# Reworking a Helical Minibinder Against a Dabb Family Protein

The target is a Dabb family protein from Paenibacillus.

Target sequence: MVDERILHIVLFRLKHDIASEKTRKLIEDAKAILTTIPTVEKFEVLKQINSRTPYDFGLSMEFRNQAAYDEYLYHPEHTNFVKNRWENEVIDFLEVDLKTCIDLDFNLIKKESAY

Starting binder, which served as the first baseline: SEEEIERLRRHLKRLNVRLGRYRQRLQRVQAELAATSDEEEAEELEMEIEAVERNMENIMRQMEFTREALQEAMQ

Predicted complex (target, then binder):
């Protein structure tokens, strides 16, 4: 099965204390602003548990294909949020774009065929 | 493909604009650090410099990956 969907994950650390009003505001604004972009699907705000990295929070979202992702990436609301909020308040981040790996399958039975 | 090449060029341009903003901020914060005699302010500015440098390094790594992908797509 060909899956064009893109999973976009960003893990990040803010310059504000985790429990601060400024942290709450940044996260609420990210959700409120980014979910107005029509191509954003399954938006989630995430918090690190079992502390193993410096990234206290995460955002995850999905796009149906690359065109949808590009529309998000260059959308004025996204661009403005990055310039005016993200760049000023994020002190470290890790972002990754992922697709389902089509090489993984659950072949229950392998049959050797004349080849 | 031409679409992939155009997408990668656009992405590289976007990353460069962001890097430019970080570069300008770094210059400003470094000037403020040089001008202050307040130890608490200096510590805050040093932390900001470190954060800006981490962000710049992140962007530069993304640009390098994008340039490599662009070269491959242009073959």
């Amino acid at each position: 099965m060909v899956d064009e969907r893109i999973l976009h994950i960003v893990l990040f650390r803010l310059k504000h204390d985790i429990a601060s009003e400024k942290t709450r505001k940044l996260i609420e604004d990210a959700k409120a602003i980014l979910t107005t972009i029509p191509t954003v699907e399954k938006f989630e705000v995430l918090k690190q548990i079992n502390s193993r990295t410096p990234y206290d929070f995460g955002l995850s979202m999905e796009f149906r294909n690359q065109a949808a992702y590009d529309e998000y990436l260059y959308h004025p609301e996204h661009t403005n949020f990055v310039k005016n909020r993200w760049e000023n308040e994020v002190i470290d981040f890790l972002e990754v774009d992922l697709k389902t790996c089509i090489d993984l399958d659950f072949n229950l039975i392998k049959k050797e065929s004349a080849y | 493909s031409e679409e992939e090449i155009e997408r990668l060029r656009r992405h590289l341009k976007r990353l460069n604009v962001r890097l430019g903003r970080y570069r300008q901020r770094l210059q400003r914060v470094q000037a403020e650090l040089a001008a202050t005699s307040d130890e608490e302010e200096a510590e805050e500015l040093e932390m900001e410099i470190e954060a800006v440098e981490r962000n710049m390094e992140n962007i530069m790594r993304q640009m390098e990956f994008t340039r490599e992908a662009l070269q491959e797509a242009m073959q």

Every structure and every binding outcome described here was computed by a structure prediction model; none was measured in an assay.

## 1. R10M/R18D/N58Q

This step changed three binder residues at once. In the baseline, Arg10 on the first helix lay against the target's Tyr74, and its backbone hydrogen-bonded to that residue. Arg18, further along the same helix, sat over the target's Val82 and formed a salt bridge with Glu87. Asn58, on the second helix, rested against the target's Phe93, and its side chain hydrogen-bonded to that residue's backbone.

The triple mutation was predicted to be severely damaging, so the baseline was kept. The model could no longer place the binder with confidence, leaving no reliable new contacts to read. One plausible contributor is R18D, which put a negative charge where a positive one had faced Glu87, but the three changes were not separated here.

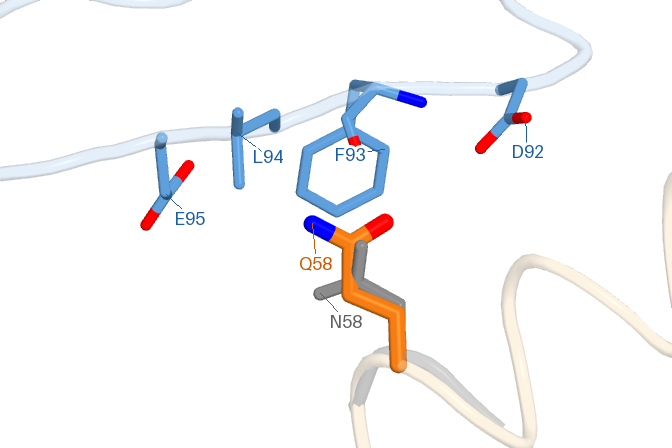
Close-up of N58Q, with the variant laid onto the earlier design's pose, the old side chain in gray, the new one in orange and the target's Asp92, Phe93, Leu94 and Glu95 in blue. Here and below, any dashes link polar atoms that lie close in one sampled model; the text follows the consensus of the predictions, so the two can differ.

## 2. R18N

Here Arg18 was changed alone. In the baseline it paired with the target's Glu87 through a salt bridge and also covered Val82. Asparagine is shorter and polar, but it has no charge.

Predicted binding was far weaker, and Arg18 stayed in the baseline. With asparagine there, the computed complex lost its well-defined arrangement. Because this was a single mutation, the large drop can be assigned to position 18. The likely reason is the loss of the positive charge opposite Glu87.

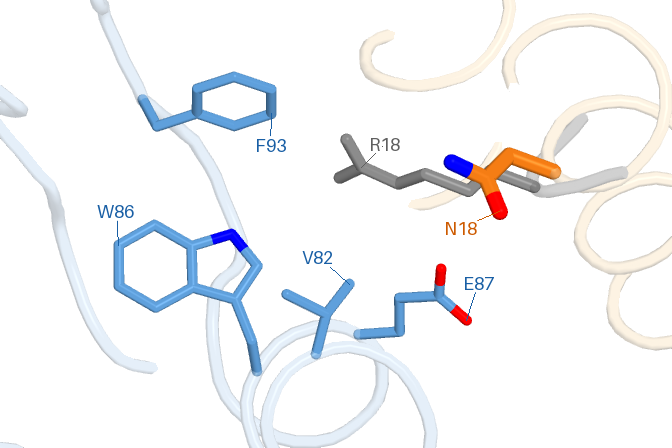
Close-up of R18N, with the variant laid onto the earlier design's pose and the target's Val82, Trp86, Glu87 and Phe93 shown.

## 3. R21K/R25M/N58S

Two of these mutations were on the first helix. The binder's Arg21 lay along the target's Lys83 and made a salt bridge with Glu87. Arg25 hydrogen-bonded through its side chain to the backbone of Glu87, although it also sat near the target's positively charged Lys15. The third mutation shortened Asn58, the second-helix residue whose side chain reached the backbone of Phe93.

The predicted effect was strongly negative, and all three original residues were retained. No dependable pose emerged, so the fate of each contact is unknown. R21K preserved the charge, whereas R25M removed one and N58S shortened a polar side chain. Any of these, or their combination, could have been responsible.

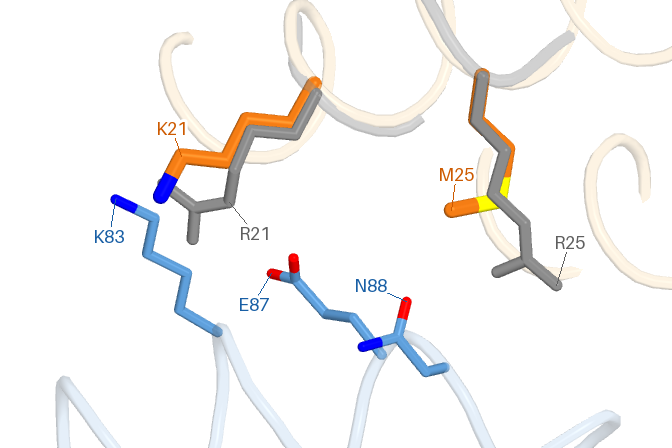
Close-up of R21K and R25M, with the variant laid onto the earlier design's pose and the target's Lys83, Glu87 and Asn88 shown.

## 4. A51F

Ala51 is a small residue on the binder's second helix, where it touched the target's Ile91. This mutation replaced it with a large aromatic ring.

Predicted binding was weaker, though the loss was not among the most severe, and alanine remained in the baseline. Phe51 reached many more target residues: Lys15, Glu87, Asn88, Glu89, Val90 and Ile91. Tyr22 and Arg25 also gained hydrogen bonds, to the backbone of Glu87 and to Asn88. Elsewhere, Arg10 lost its contact with Tyr74, Arg18 moved off Val82, and Arg54 gave up its hydrogen bond to the backbone of Ile91. A reasonable inference is that the bulky ring gained local contact at the expense of the surrounding fit.

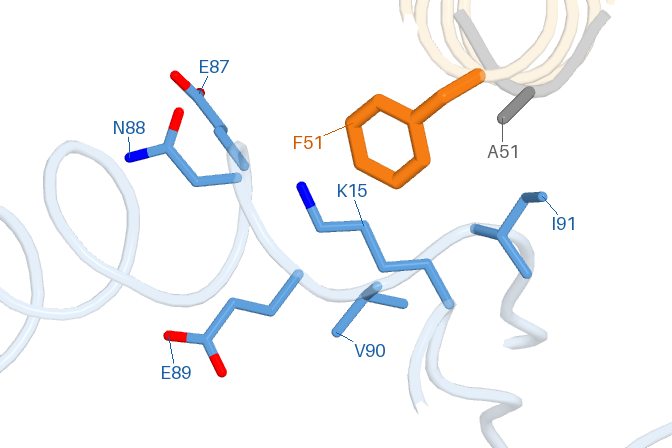
Close-up of A51F, with the target's Lys15, Glu87, Asn88, Glu89, Val90 and Ile91 shown.

## 5. R10Q

This step returned to Arg10, now changed by itself. Its side chain lay against the target's Tyr74, while its backbone hydrogen-bonded to the same residue. Glutamine kept a polar side chain but removed the positive charge.

The mutation was predicted to be highly damaging, and Arg10 stayed. The model did not arrive at a trustworthy interface. Since nothing else had changed, the result points to the side chain at position 10, and the missing charge is a likely cause.

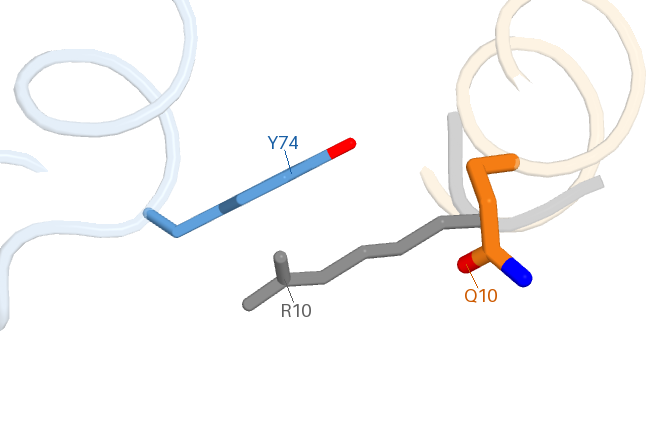
Close-up of R10Q, with the target's Tyr74 shown.

## 6. A51L

Position 51 was tested again, this time with leucine, which is greasy like phenylalanine but smaller and not aromatic. The alanine it replaced touched only Ile91 on the target.

The predicted effect was again negative, by a plain margin, and the baseline did not change. Leu51 contacted Lys15, Val90 and Ile91. As with phenylalanine, Tyr22 and Arg25 gained hydrogen bonds to the backbone of Glu87 and to Asn88, while Arg18 lost Val82 and Arg54 lost its hydrogen bond to the backbone of Ile91. The shared pattern suggests that added bulk at position 51 disturbs its neighbors, even without an aromatic ring.

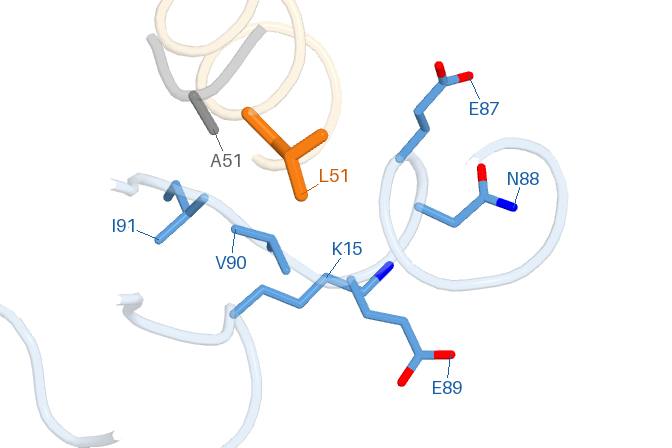
Close-up of A51L, with the target's Lys15, Glu87, Asn88, Glu89, Val90 and Ile91 shown.

## 7. R25A

Arg25 sits near the end of the binder's first helix. Its side chain hydrogen-bonded to the backbone of the target's Glu87, but its charge was close to that of Lys15. Alanine removed both the hydrogen bond and the possible repulsion.

Predicted binding fell sharply, so Arg25 was kept. The computed binder no longer had a clear position on the target. The single change isolates the effect, and the likeliest explanation is that losing the long polar side chain cost more than relieving the nearby like charge gained.

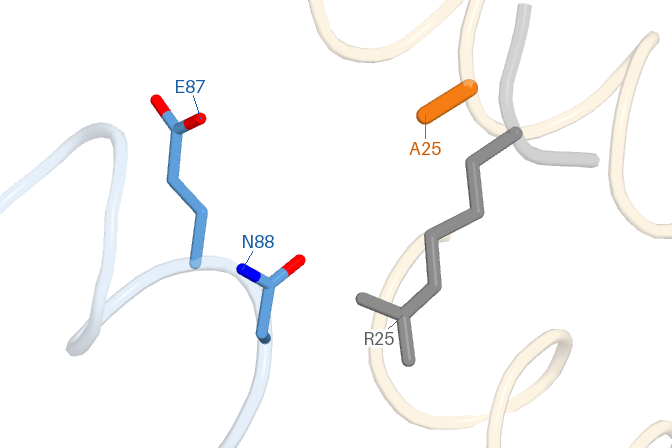
Close-up of R25A, with the target's Glu87 and Asn88 shown.

## 8. A51K

Lysine was next at position 51, replacing the alanine beside the target's Ile91. It brought both length and a positive charge to a site close to the target's Lys15.

This mutation was predicted to be very damaging, and Ala51 remained. Unlike the phenylalanine and leucine variants, this one gave no clear binding arrangement. The added charge near Lys15 is a probable reason, on top of the added size.

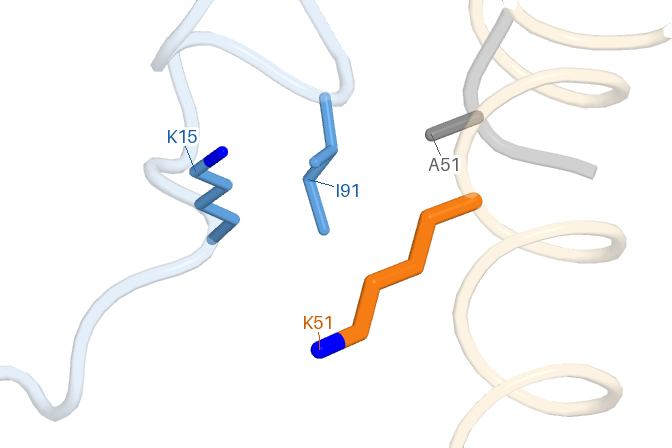
Close-up of A51K, with the target's Lys15 and Ile91 shown.

## 9. R7A/R10Y/R18A

Three first-helix arginines were replaced together. Arg7 lay against the target's Gln66 and Asp70. Arg10 covered Tyr74, with its backbone hydrogen-bonded there, and Arg18 joined Val82 contact to a salt bridge with Glu87.

The predicted effect was strongly negative, and the baseline kept all three arginines. The interface could not be resolved reliably. The set removed three positive charges, a likely liability given the earlier losses from R10Q and R18N alone. The contribution of R7A remains unknown.

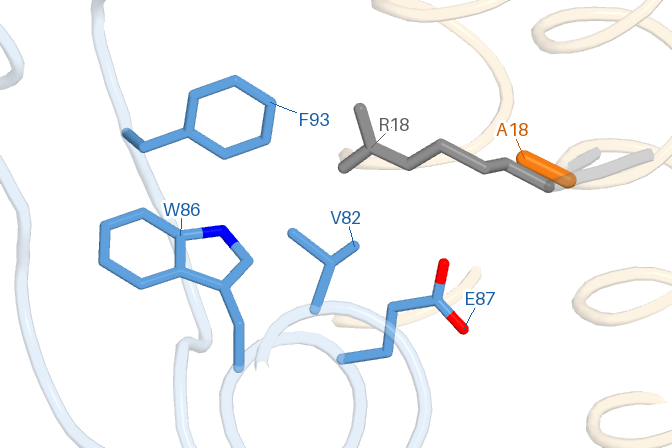
Close-up of R18A, with the variant laid onto the earlier design's pose and the target's Val82, Trp86, Glu87 and Phe93 shown.

## 10. A51W

This mutation placed tryptophan, the largest natural side chain, at position 51. The existing alanine made a small contact with the target's Ile91.

Predicted binding was weaker, and alanine was again retained. Trp51 still touched Ile91, and Arg25 gained a hydrogen bond to Asn88. No baseline contact was clearly lost, so the contacts alone do not explain the decline. Excess size remains a possible reason, consistent with the other large residues tried here.

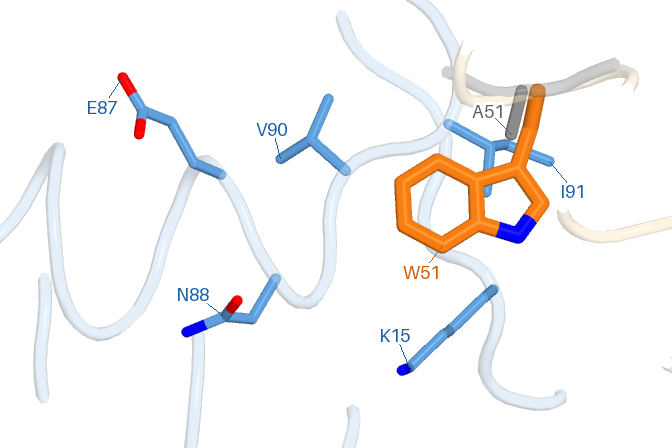
Close-up of A51W, with the target's Lys15, Glu87, Asn88, Val90 and Ile91 shown.

## 11. R7M/R54E/N58I

This set spanned both helices. Arg7 contacted the target's Gln66 and Asp70. On the second helix, Arg54 lay against Asp92 and its side chain hydrogen-bonded to the backbone of Ile91, while Asn58 made similar use of Phe93 and its backbone.

The combination was predicted to be profoundly damaging, leaving the baseline unchanged. No credible docked arrangement remained. R54E is a reasonable suspect because it placed a negative charge near Asp92, but the other two mutations could also have contributed.

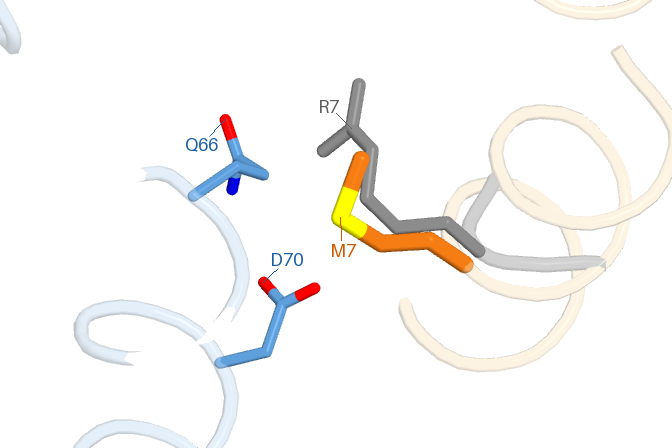
Close-up of R7M, with the variant laid onto the earlier design's pose and the target's Gln66 and Asp70 shown.

## 12. Y22L/A51M/T66V

Tyr22, on the first helix, rested against the target's Glu87. Ala51 touched Ile91, and Thr66, farther along the second helix, had no steady target contact. All three became nonpolar residues of different shapes.

Predicted binding was much weaker, and none of the mutations was carried forward. The model again lacked a confident position for the binder. A51M fits the pattern of larger residues faring poorly at 51, but this step does not show how much it, Y22L or T66V contributed.

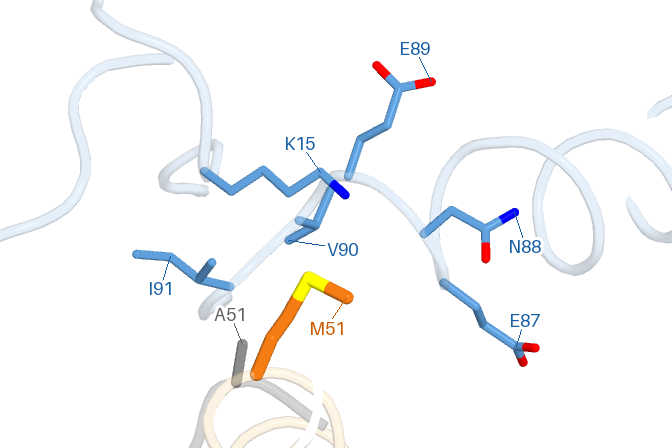
Close-up of A51M, with the target's Lys15, Glu87, Asn88, Glu89, Val90 and Ile91 shown.

## 13. R21Y

Arg21 was now changed alone. It ran alongside the target's Lys83 and formed a salt bridge with Glu87. Tyrosine offered an aromatic ring in place of the charge.

The predicted effect was severely negative, so Arg21 stayed in the baseline. The computed interface became uncertain. Loss of the positive charge facing Glu87 is the simplest inference, and the ring evidently did not compensate in the prediction.

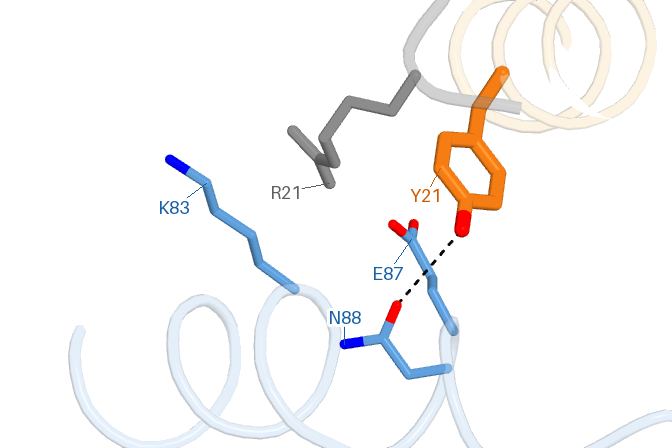
Close-up of R21Y, with the target's Lys83, Glu87 and Asn88 shown.

## 14. R10K/H11Y/E57R

Arg10 and His11 are neighbors on the first helix, and the backbones of both hydrogen-bonded to the target's Tyr74. Arg10 also lay against that tyrosine. Glu57, on the second helix, had no steady target contact.

Together these mutations were predicted to be advantageous, and all three entered the new baseline. Lys10 still lay against Tyr74, though its backbone hydrogen bond was no longer seen. Tyr11 kept its own and added contact with Leu73. Arg57 still had no steady contact, while the unchanged Asn58 gained a hydrogen bond to Asp92. The new aromatic contact at Leu73 may have helped, but the benefit belongs to the set, not to any one member.

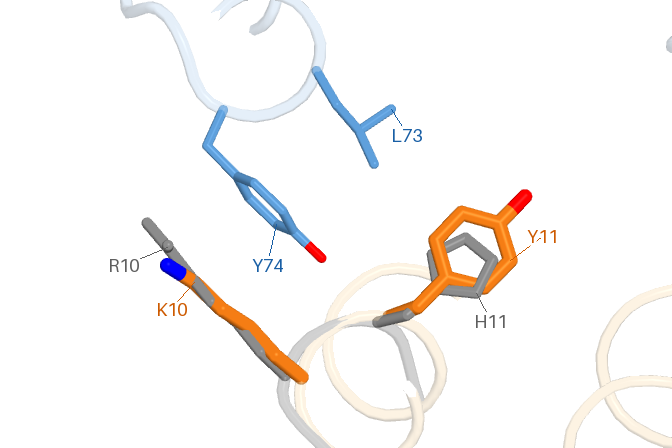
Close-up of R10K and H11Y, with the target's Leu73 and Tyr74 shown.

## 15. R14Y

Working from the new baseline, this step changed Arg14, on the first helix between Tyr11 and Arg18. It lay against the target's Leu73 and Tyr74 without a listed salt bridge or hydrogen bond.

Predicted binding was stronger, and Tyr14 joined the baseline. The new residue touched the same two target residues, so the contact list does not explain the gain. An aromatic side chain may simply suit the nonpolar and aromatic surface of Leu73 and Tyr74 better.

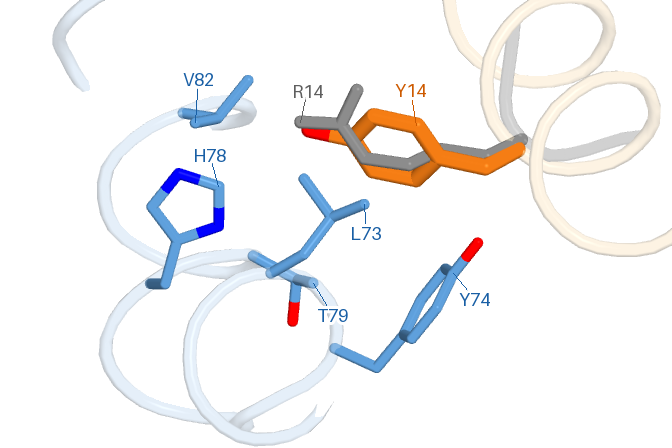
Close-up of R14Y, with the target's Leu73, Tyr74, His78, Thr79 and Val82 shown.

## 16. Y11N/Y14R/R21Q

The last set affected three first-helix residues. Tyr11 contacted the target's Leu73 and hydrogen-bonded to Tyr74 through its backbone. Tyr14 lay against both of those residues, and Arg21 linked Lys83 contact to a salt bridge with Glu87.

The combination was predicted to be extremely damaging, and the baseline was retained. Confidence in the binder's placement disappeared. Arg14 had been compatible with a confident interface before, so Y14R alone is unlikely to explain the collapse. Y11N, R21Q or their combined effect probably mattered, with the lost charge at position 21 a reasonable suspect.

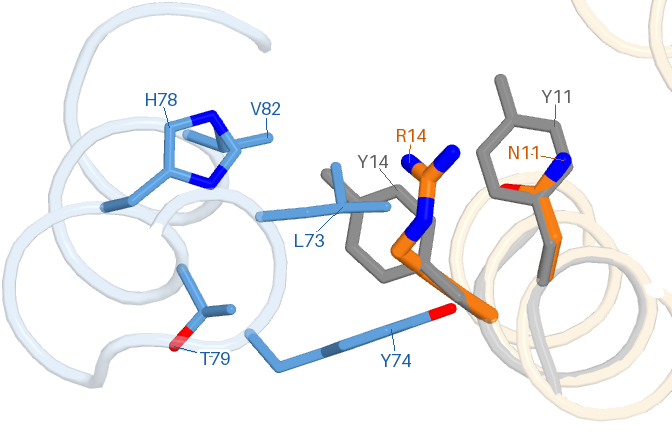
Close-up of Y11N and Y14R, with the variant laid onto the earlier design's pose and the target's Leu73, Tyr74, His78, Thr79 and Val82 shown.

## The resulting design

The overall best design was the baseline from step 15, carrying R10K/H11Y/E57R and R14Y. Its predicted binding was far stronger than that of the starting binder.

Final binder: SEEEIERLRKYLKYLNVRLGRYRQRLQRVQAELAATSDEEEAEELEMEIEAVERNMRNIMRQMEFTREALQEAMQ

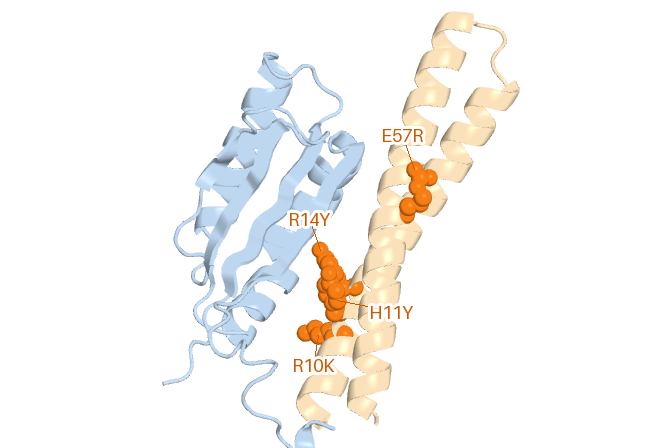
The whole final complex, with the target in pale blue, the binder in pale orange and the side chains that differ from the start as orange spheres.

## What this target wants from a binder

The predictions favor a first helix that combines aromatic contact with well-placed positive charge. Near the target's Leu73 and Tyr74, tyrosine at position 14 has direct support from a single mutation. Tyrosine at 11 is promising, but its benefit was seen only alongside other changes. Position 10 appears to favor a positive side chain: glutamine alone was very damaging, while lysine was accepted within a favorable set.

Around Glu87, the predictions favor keeping arginine at 18, 21 and 25. Single mutations that removed the charge at each position were highly damaging. Lysine at 21 was tried only in a losing combination, so it remains unresolved.

On the second helix, position 51 favors a small residue beside Ile91. Phenylalanine, leucine and tryptophan were all worse in the predictions, and lysine was much worse; extra contacts there did not guarantee stronger predicted binding. Arg54, Asn55 and Asn58 form polar links along the Val90 to Phe93 stretch, so retaining them is sensible, although 54 and 58 were changed only in groups and 55 was never tested. The same caution applies to Arg7 and Tyr22.

The main things to avoid are removing the positive charges that face Glu87, adding bulk or positive charge at 51, and crediting one mutation with the result of a set.